The starting design was a nanobody directed against the Fe/S biogenesis protein NfuA from Planctomycetota, or possibly one domain of it. All structures and binding effects described here were computed, and experiments might give different answers. Residues are numbered sequentially along each chain, without an antibody numbering scheme.

Target: MPTPAIDPALAHLEPHVRRVIDEFRPYILADGGDIEFLGIDARRMVRVRLKGACVGCPASFNTLQMGLERLMLAQVPSVRGVENSP

Starting nanobody: QVQLVETGGGLVQAGGSLRLSCAASGNISSAKFIGWYRQAPGKQRELVAAILFYGVLIYADSVQGRFTISRDNAKNAVYLQMNSLTPEDTAVYFCNAVTPRSNSSRNVDLYWGQGTQVTVSS

A model of the two together, with the target as the first chain:
Amino acid sequence: MPTPAIDPALAHLEPHVRRVIDEFRPYILADGGDIEFLGIDARRMVRVRLKGACVGCPASFNTLQMGLERLMLAQVPSVRGVENSP
Amino acid sequence: QVQLVETGGGLVQAGGSLRLSCAASGNISSAKFIGWYRQAPGKQRELVAAILFYGVLIYADSVQGRFTISRDNAKNAVYLQMNSLTPEDTAVYFCNAVTPRSNSSRNVDLYWGQGTQVTVSS
């Protein structure tokens, strides 16, 4: 299992970011996929990987990623967004 | 354990409106509605609208501004108000819900209704 790559200045955000991802995961699972947390980079971007069936469904994928980003910004205002890294 | 029933589908002219309902029954104490999906013939099922945690609502780009998802907790029901319908909205509409099995966010049970047909004529 890869270890998340988290900017040391932002390490305190990890538990909060992970909680949002965990709460969001059922919405991705319902779409037939999964989500992996990859880290938080120096740009303050939360990096994730959408996996499985949802990779082939661009409309649902865009909608779900926008939803995750909205929730992430609301719950962890120190980050600037969410980026999918296939 | 959780049963979902969609109602409110039917035939409507383009430009018209329909309101779909999804009612849950059974062991619903830990169940969370996700929202609405649709599937047109020969296409993959796609997310239409969802109710996220903290009351955040999301919509597919194709329905943004025309469809509204809402919830009535007293009735344990979720609704989809569909306005300005076009033939491209023709599909079977499904609601879904989840229940957690454990502390892991990957251990959930997904529940789907049987679907309700929406047909939009030109």
């Amino acid at each position: 299992m890869p270890t998340p790559a988290i900017d040391p200045a932002l390490a305190h955000l990890e538990p909060h970011v992970r909680r949002v991802i965990d709460e969001f995961r059922p919405y991705i699972l319902a779409d037939g996929g999964d989500i992996e947390f990859l880290g938080i980079d120096a740009r303050r971007m939360v990096r994730v990987r959408l996996k499985g069936a949802c990779v082939g469904c661009p409309a649902s994928f865009n909608t779900l990623q926008m939803g995750l980003e909205r929730l992430m910004l609301a719950q962890v205002p120190s980050v600037r967004g969410v980026e999918n890294s296939p | 354990q959780v049963q979902l029933v969609e109602t409110g589908g039917g035939l409507v002219q383009a430009g018209g409106s329909l309101r779909l309902s999804c009612a849950a029954s059974g062991n619903i104490s830990s169940a969370k509605f996700i929202g609405w999906y649709r599937q047109a013939p020969g296409k993959q099922r796609e997310l239409v609208a969802a109710i996220l945690f903290y009351g955040v609502l999301i919509y597919a780009d194709s329905v943004q501004g025309r469809f509204t998802i809402s919830r009535d907790n007293a009735k344990n029901a979720v609704y989809l108000q569909m306005n300005s319908l076009t033939p491209e909205d023709t599909a079977v509409y499904f609601c879904n819900a989840v229940t957690p099995r454990s502390n892991s966010s990957r251990n959930v049970d997904l529940y789907w209704g049987q679907g309700t047909q929406v047909t939009v004529s030109s």

The nanobody sat against a largely helical surface. Its CDR2 covered a hydrophobic patch formed by target Phe24, Tyr27 and Leu71, while CDR1 lay against Tyr27 and Ala30. Framework Tyr37 hydrogen-bonded to target Asp31, and CDR3 reached the target's Asp22, Arg25 and Asp34. Each variant was made from the best design so far, called the parent, and compared with it.

The first variant was Ile34→Val/Val98→Asp. In CDR1, Ile34 had rested on target Tyr27 and Ala30, and in CDR3, Val98 had touched target Pro26. The pair was predicted to diminish binding greatly, and no reliable complex emerged. Shortening one hydrophobic side chain and charging another could each have hurt, but their effects could not be separated.

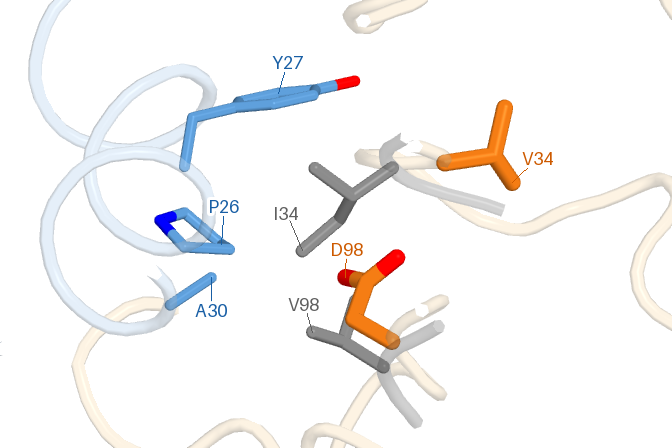
Ile34→Val/Val98→Asp laid onto the parent's pose near Pro26, Tyr27 and Ala30, with old side chains gray, new ones orange and target residues blue. These views use one predicted model apiece and draw its polar contacts as dashes; the text follows the consensus of the predictions, so the two can differ.

Val56→Ile enlarged a CDR2 residue that lay against target Leu71. Predicted binding was essentially unchanged, and the parent was kept. The isoleucine reached target Arg70 as well, but nanobody Phe53 lost contact with target Phe24, and Ser105 no longer packed against target Arg25, perhaps canceling the gain.

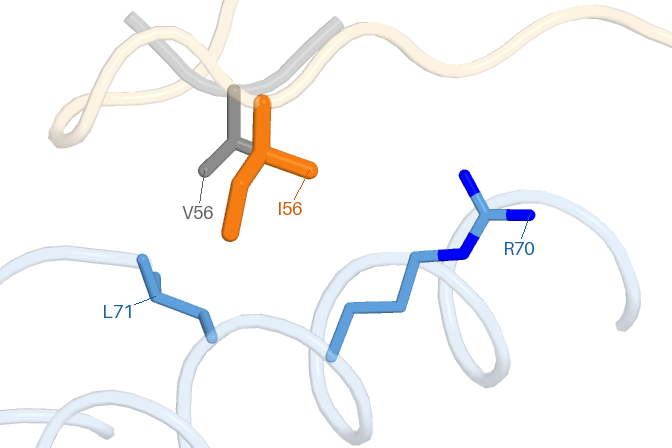
Val56→Ile beside target Arg70 and Leu71.

Leu52→Ile altered a CDR2 side chain nestled among target Phe24, Tyr27, Gly67 and Leu71. This was predicted to diminish binding severely, leaving no trustworthy docked arrangement. Isoleucine is the same size as leucine but branches closer to the backbone, so the site probably demanded a particular shape as well as hydrophobicity.

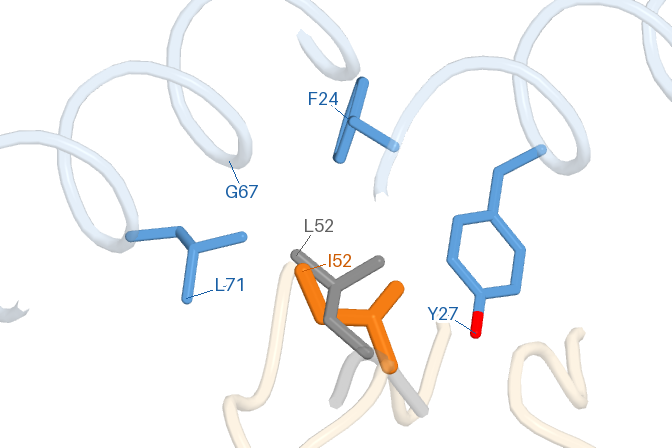
Leu52→Ile among target Phe24, Tyr27, Gly67 and Leu71.

Next door, Phe53→Pro replaced a ring that touched target Glu23, Phe24, Tyr27 and Leu71, at a position whose backbone hydrogen-bonded to Tyr27. The substitution was predicted to boost binding, and the variant became the parent. Proline gave up Phe24 and the hydrogen bond, and nanobody Leu52 and Val56 lost touch with Leu71. However, neighboring Tyr54 gained packing on Leu71 and Glu23 and a hydrogen bond to the latter. The compact, rigid proline may have held the loop in a better-fitting shape.

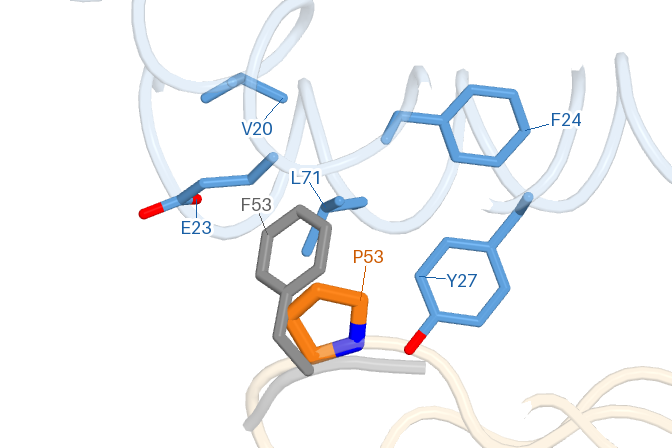
Phe53→Pro with target Glu23, Phe24, Tyr27 and Leu71.

In Leu52→Ile/Arg106→Thr, the leucine had contacted target Phe24, Tyr27 and Gly67. The CDR3 arginine had lain along target Arg25, despite their like charges, forming a salt bridge with target Asp34 and a hydrogen bond to the backbone of Ile35. A large drop in binding was predicted. Ile52 touched only Gly67 and Leu71, Thr106 made no lasting contact, and nanobody Ile34 and Tyr37 lost interactions. Leu52→Ile had already fared badly alone, so the arginine's share remained uncertain.

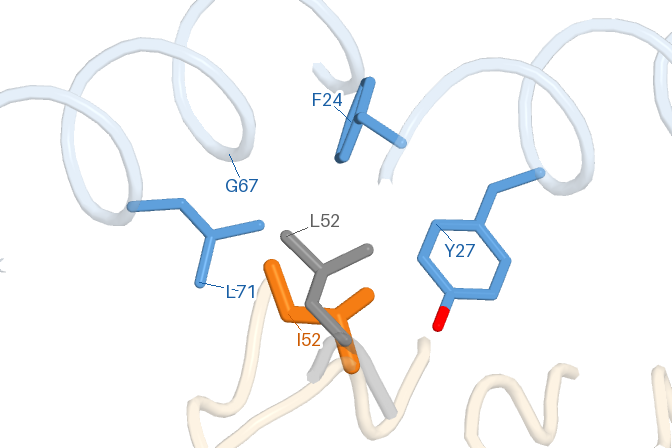
Leu52→Ile with target Phe24, Tyr27, Gly67 and Leu71.

Pro53→Arg put a long, charged side chain where proline had met target Glu23, Tyr27 and Leu71. It was predicted to diminish binding sharply. The arginine formed a salt bridge with Glu23 and restored the backbone bond to Tyr27, but packed on neither Tyr27 nor Leu71. The hydrogen bonds from nanobody Tyr54 to Glu23 and Tyr37 to Asp31 also disappeared. An ion pair was apparently poor compensation for the nonpolar contact that both proline and phenylalanine had supplied.

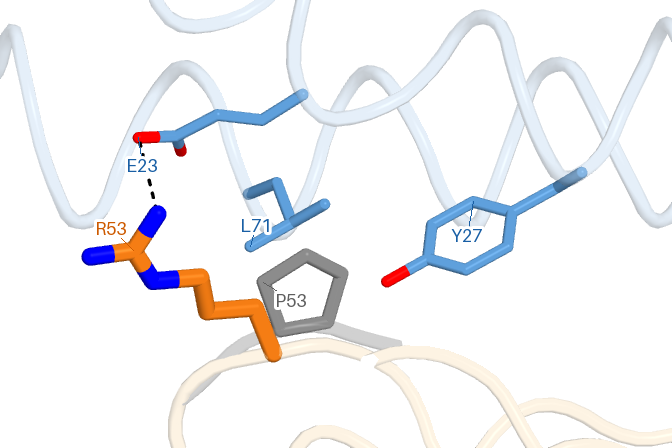
Pro53→Arg near target Glu23, Tyr27 and Leu71.

Ile34→Tyr/Leu57→Met changed the CDR1 residue on target Tyr27 and Ala30, together with a CDR2 residue whose backbone hydrogen-bonded to target Arg70. The combination was predicted to diminish binding. Met57 preserved that bond, but Tyr34 only grazed Tyr27, and nanobody Tyr37 lost its bond to target Asp31. A poor fit of the bulky ring was plausible, although neither substitution was tested alone.

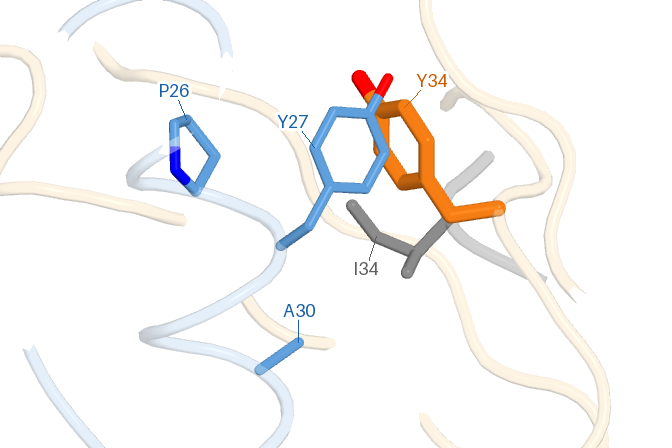
Ile34→Tyr near target Pro26, Tyr27 and Ala30.

Pro53→Phe/Arg106→Tyr removed both the proline on target Glu23, Tyr27 and Leu71 and the arginine linked to target Asp34 and Ile35. Predicted binding fell steeply, and the complex could not be modeled with confidence. Because this variant amounted to the starting design with only Arg106→Tyr, suspicion fell on the loss of the arginine's charge and hydrogen bonding.

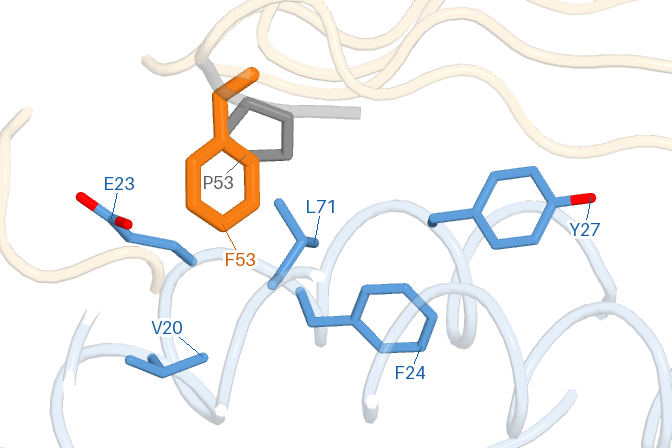
Pro53→Phe with target Glu23, Phe24, Tyr27 and Leu71.

Pro100→Val altered a CDR3 residue that had no persistent contact with the target. It made no appreciable difference to predicted binding and was not retained. The valine merely brushed target Pro26, while nanobody Val108 gained contact with target Leu29, suggesting that position 100 was peripheral.

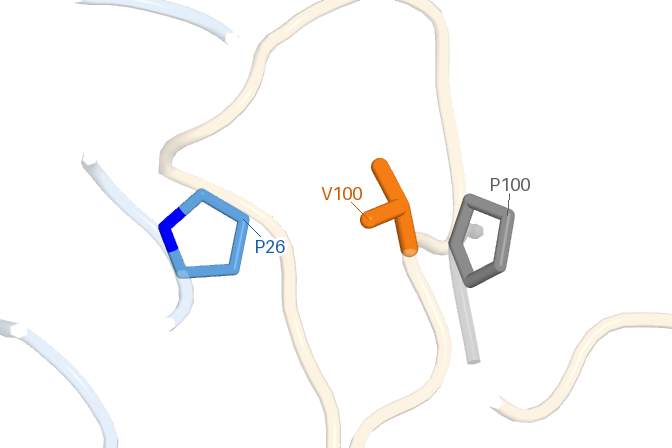
Pro100→Val near target Pro26.

Tyr59→Trp enlarged a CDR2 ring that only skimmed target Thr63. Binding was predicted to stay about the same, so the parent stood. Tryptophan made equally faint contact, and its extra surface presumably found little to cover.

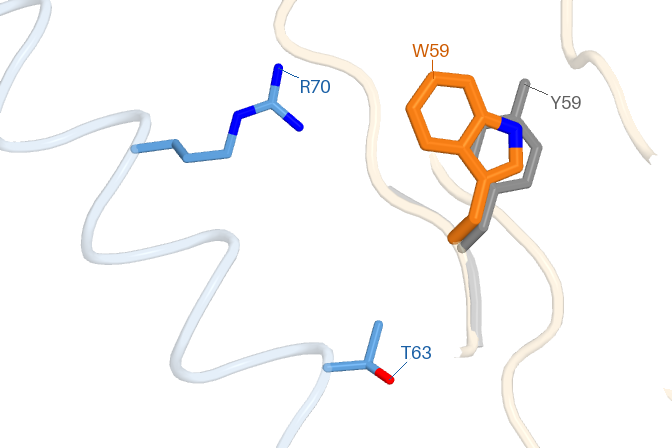
Tyr59→Trp near target Thr63 and Arg70.

Val56→Ile was then tried in the Pro53 parent, where the valine touched target Arg70 but no longer Leu71. Here it was predicted to boost binding, and it was carried forward. Ile56 spanned both target residues, and framework Leu47 gained packing on target Ser60. The extra carbon probably recovered a contact that proline had cost, whereas in the starting design valine had already reached Leu71. The value of a substitution could thus depend on its neighbors.

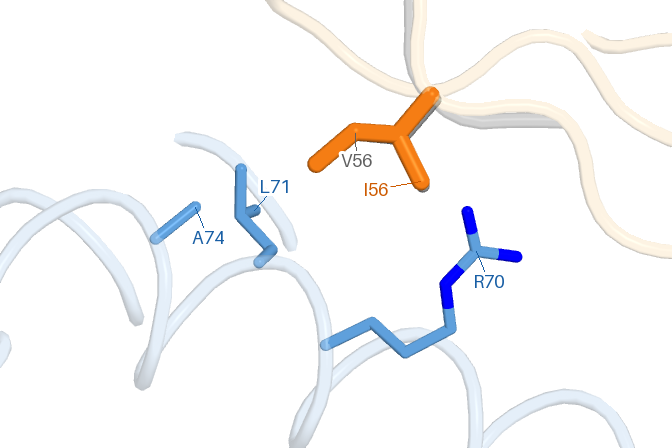
Val56→Ile beside target Arg70, Leu71 and Ala74.

Arg106→Thr, now on its own, shortened the side chain that met target Arg25, Asp34 and Ile35. The model predicted that it would diminish binding greatly. Threonine had no stable partner, nanobody Ile34 left target Ala30, and Tyr37 lost its bond to target Asp31. The arginine seemed to anchor this side of the interface, with effects beyond its own contacts.

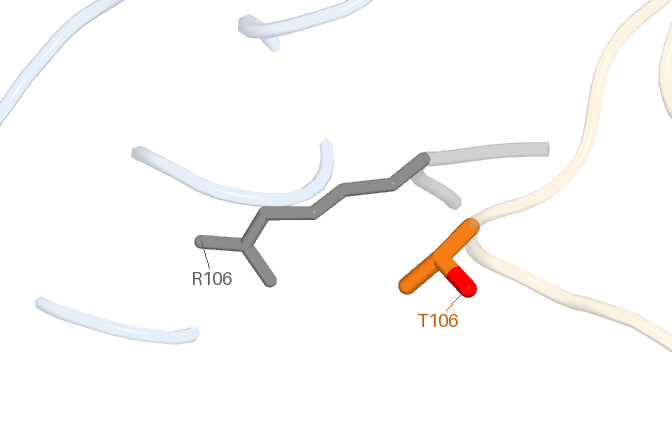
Arg106→Thr, with the parent laid onto the variant's pose and no target residue near enough to draw.

Arg106→Ile offered a hydrophobic side chain in place of the same salt bridge and backbone bond. Again the predicted loss of binding was large. Isoleucine did not engage the target, and in CDR1 the contact with target Tyr27 shifted from Ile34 to Lys32 and Phe33. With tyrosine, threonine and isoleucine all faring badly, the position appeared to need arginine's combination of reach and positive charge.

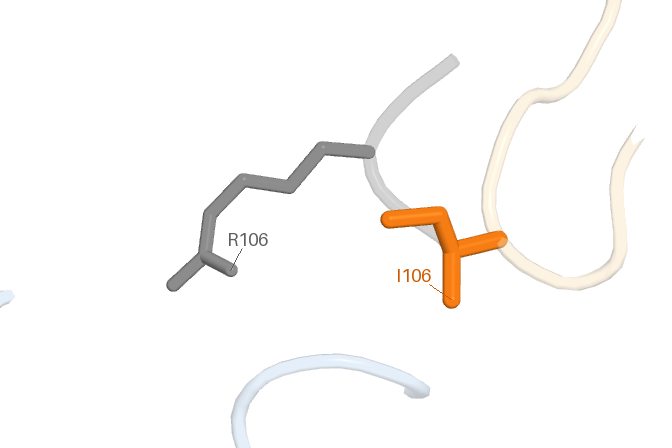
Arg106→Ile, with the parent laid onto the variant's pose and no target residue within drawing range.

Ile51→Trp changed a CDR2 residue that engaged target Tyr27 through a backbone hydrogen bond. This was predicted to diminish binding, and the isoleucine stayed. The backbone bond survived, but nanobody Tyr37 lost its bond to target Asp31, and Leu47 its packing on Ser60. Since tryptophan added no target contact, its bulk may have disturbed the nanobody's own packing.

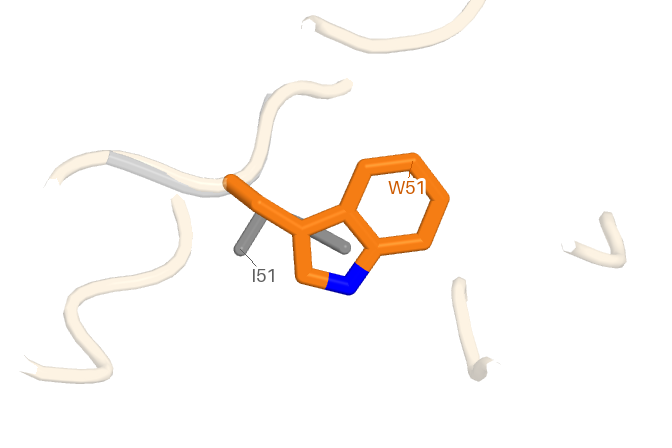
Ile51→Trp, with no target residue close enough to be shown.

Val108→Leu lengthened a CDR3 side chain resting on target Leu29. The prediction showed little change in binding, and the variant was set aside. Leucine also reached target Pro26, but nanobody Ser105 lost its hydrogen bond to target Asp22, possibly an even trade.

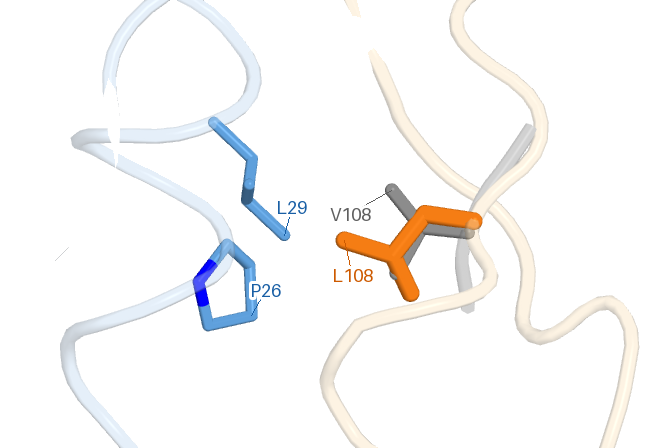
Val108→Leu beside target Pro26 and Leu29.

Tyr54→Leu/Leu57→Gly made two changes in CDR2. The tyrosine had hydrogen-bonded to target Glu23 and packed against Glu23, Leu71 and Gln75, while Leu57 had bonded to target Arg70 through its backbone. Together the substitutions were predicted to boost binding, and both were kept. Leu54 retained Leu71 and Gln75 but released Glu23, and Gly57 preserved the backbone bond. Nanobody Ala50 gained contact with target Tyr27, while Leu47 lost interactions with target Ser60 and Thr63. The contacts did not clearly explain the gain, and neither substitution could be credited alone.

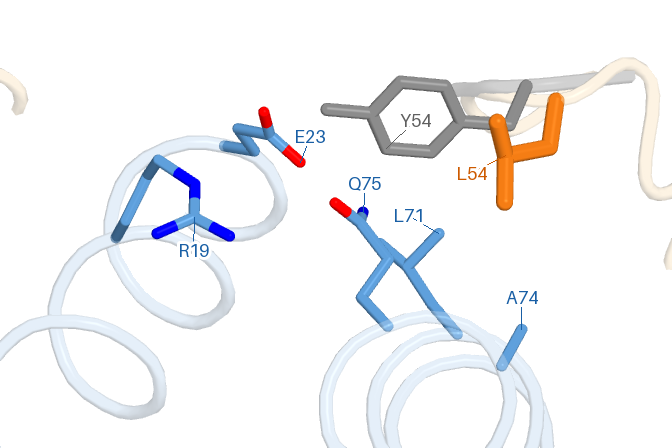
Tyr54→Leu near target Glu23, Leu71, Ala74 and Gln75.

This variant was the best overall. It carried Phe53→Pro/Tyr54→Leu/Val56→Ile/Leu57→Gly, all in CDR2, and was predicted to bind far better than the starting design, with a confidently modeled interface.

Final nanobody: QVQLVETGGGLVQAGGSLRLSCAASGNISSAKFIGWYRQAPGKQRELVAAILPLGIGIYADSVQGRFTISRDNAKNAVYLQMNSLTPEDTAVYFCNAVTPRSNSSRNVDLYWGQGTQVTVSS

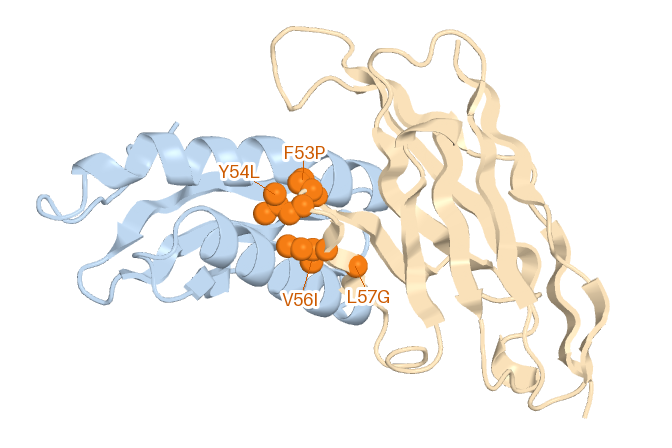
The final complex, with the target pale blue, the nanobody pale orange and side chains that differ from the start as orange spheres.

Overall, the predictions favored a binder that covered the target's Phe24, Tyr27 and Leu71 with closely fitting nonpolar side chains: leucine at nanobody position 52, proline at 53 and, alongside that proline, isoleucine at 56. Leucine at 54 with glycine at 57 was favored as a pair, and positions 51 and 57 supplied hydrogen bonds through their backbones. On the other side, the predictions favored keeping nanobody Arg106 for target Asp34 and Ile35, and Ile34 for target Tyr27 and Ala30, although Ile34 was only ever changed in combination. Nanobody Tyr37 also appeared to matter, since its bond to target Asp31 vanished in every poorer variant that could still be docked. The changes to avoid were early branching at 52, arginine at 53, a bulky ring at 51 and uncharged replacements at 106, while the substitutions tried at 59, 100 and 108 offered no predicted advantage.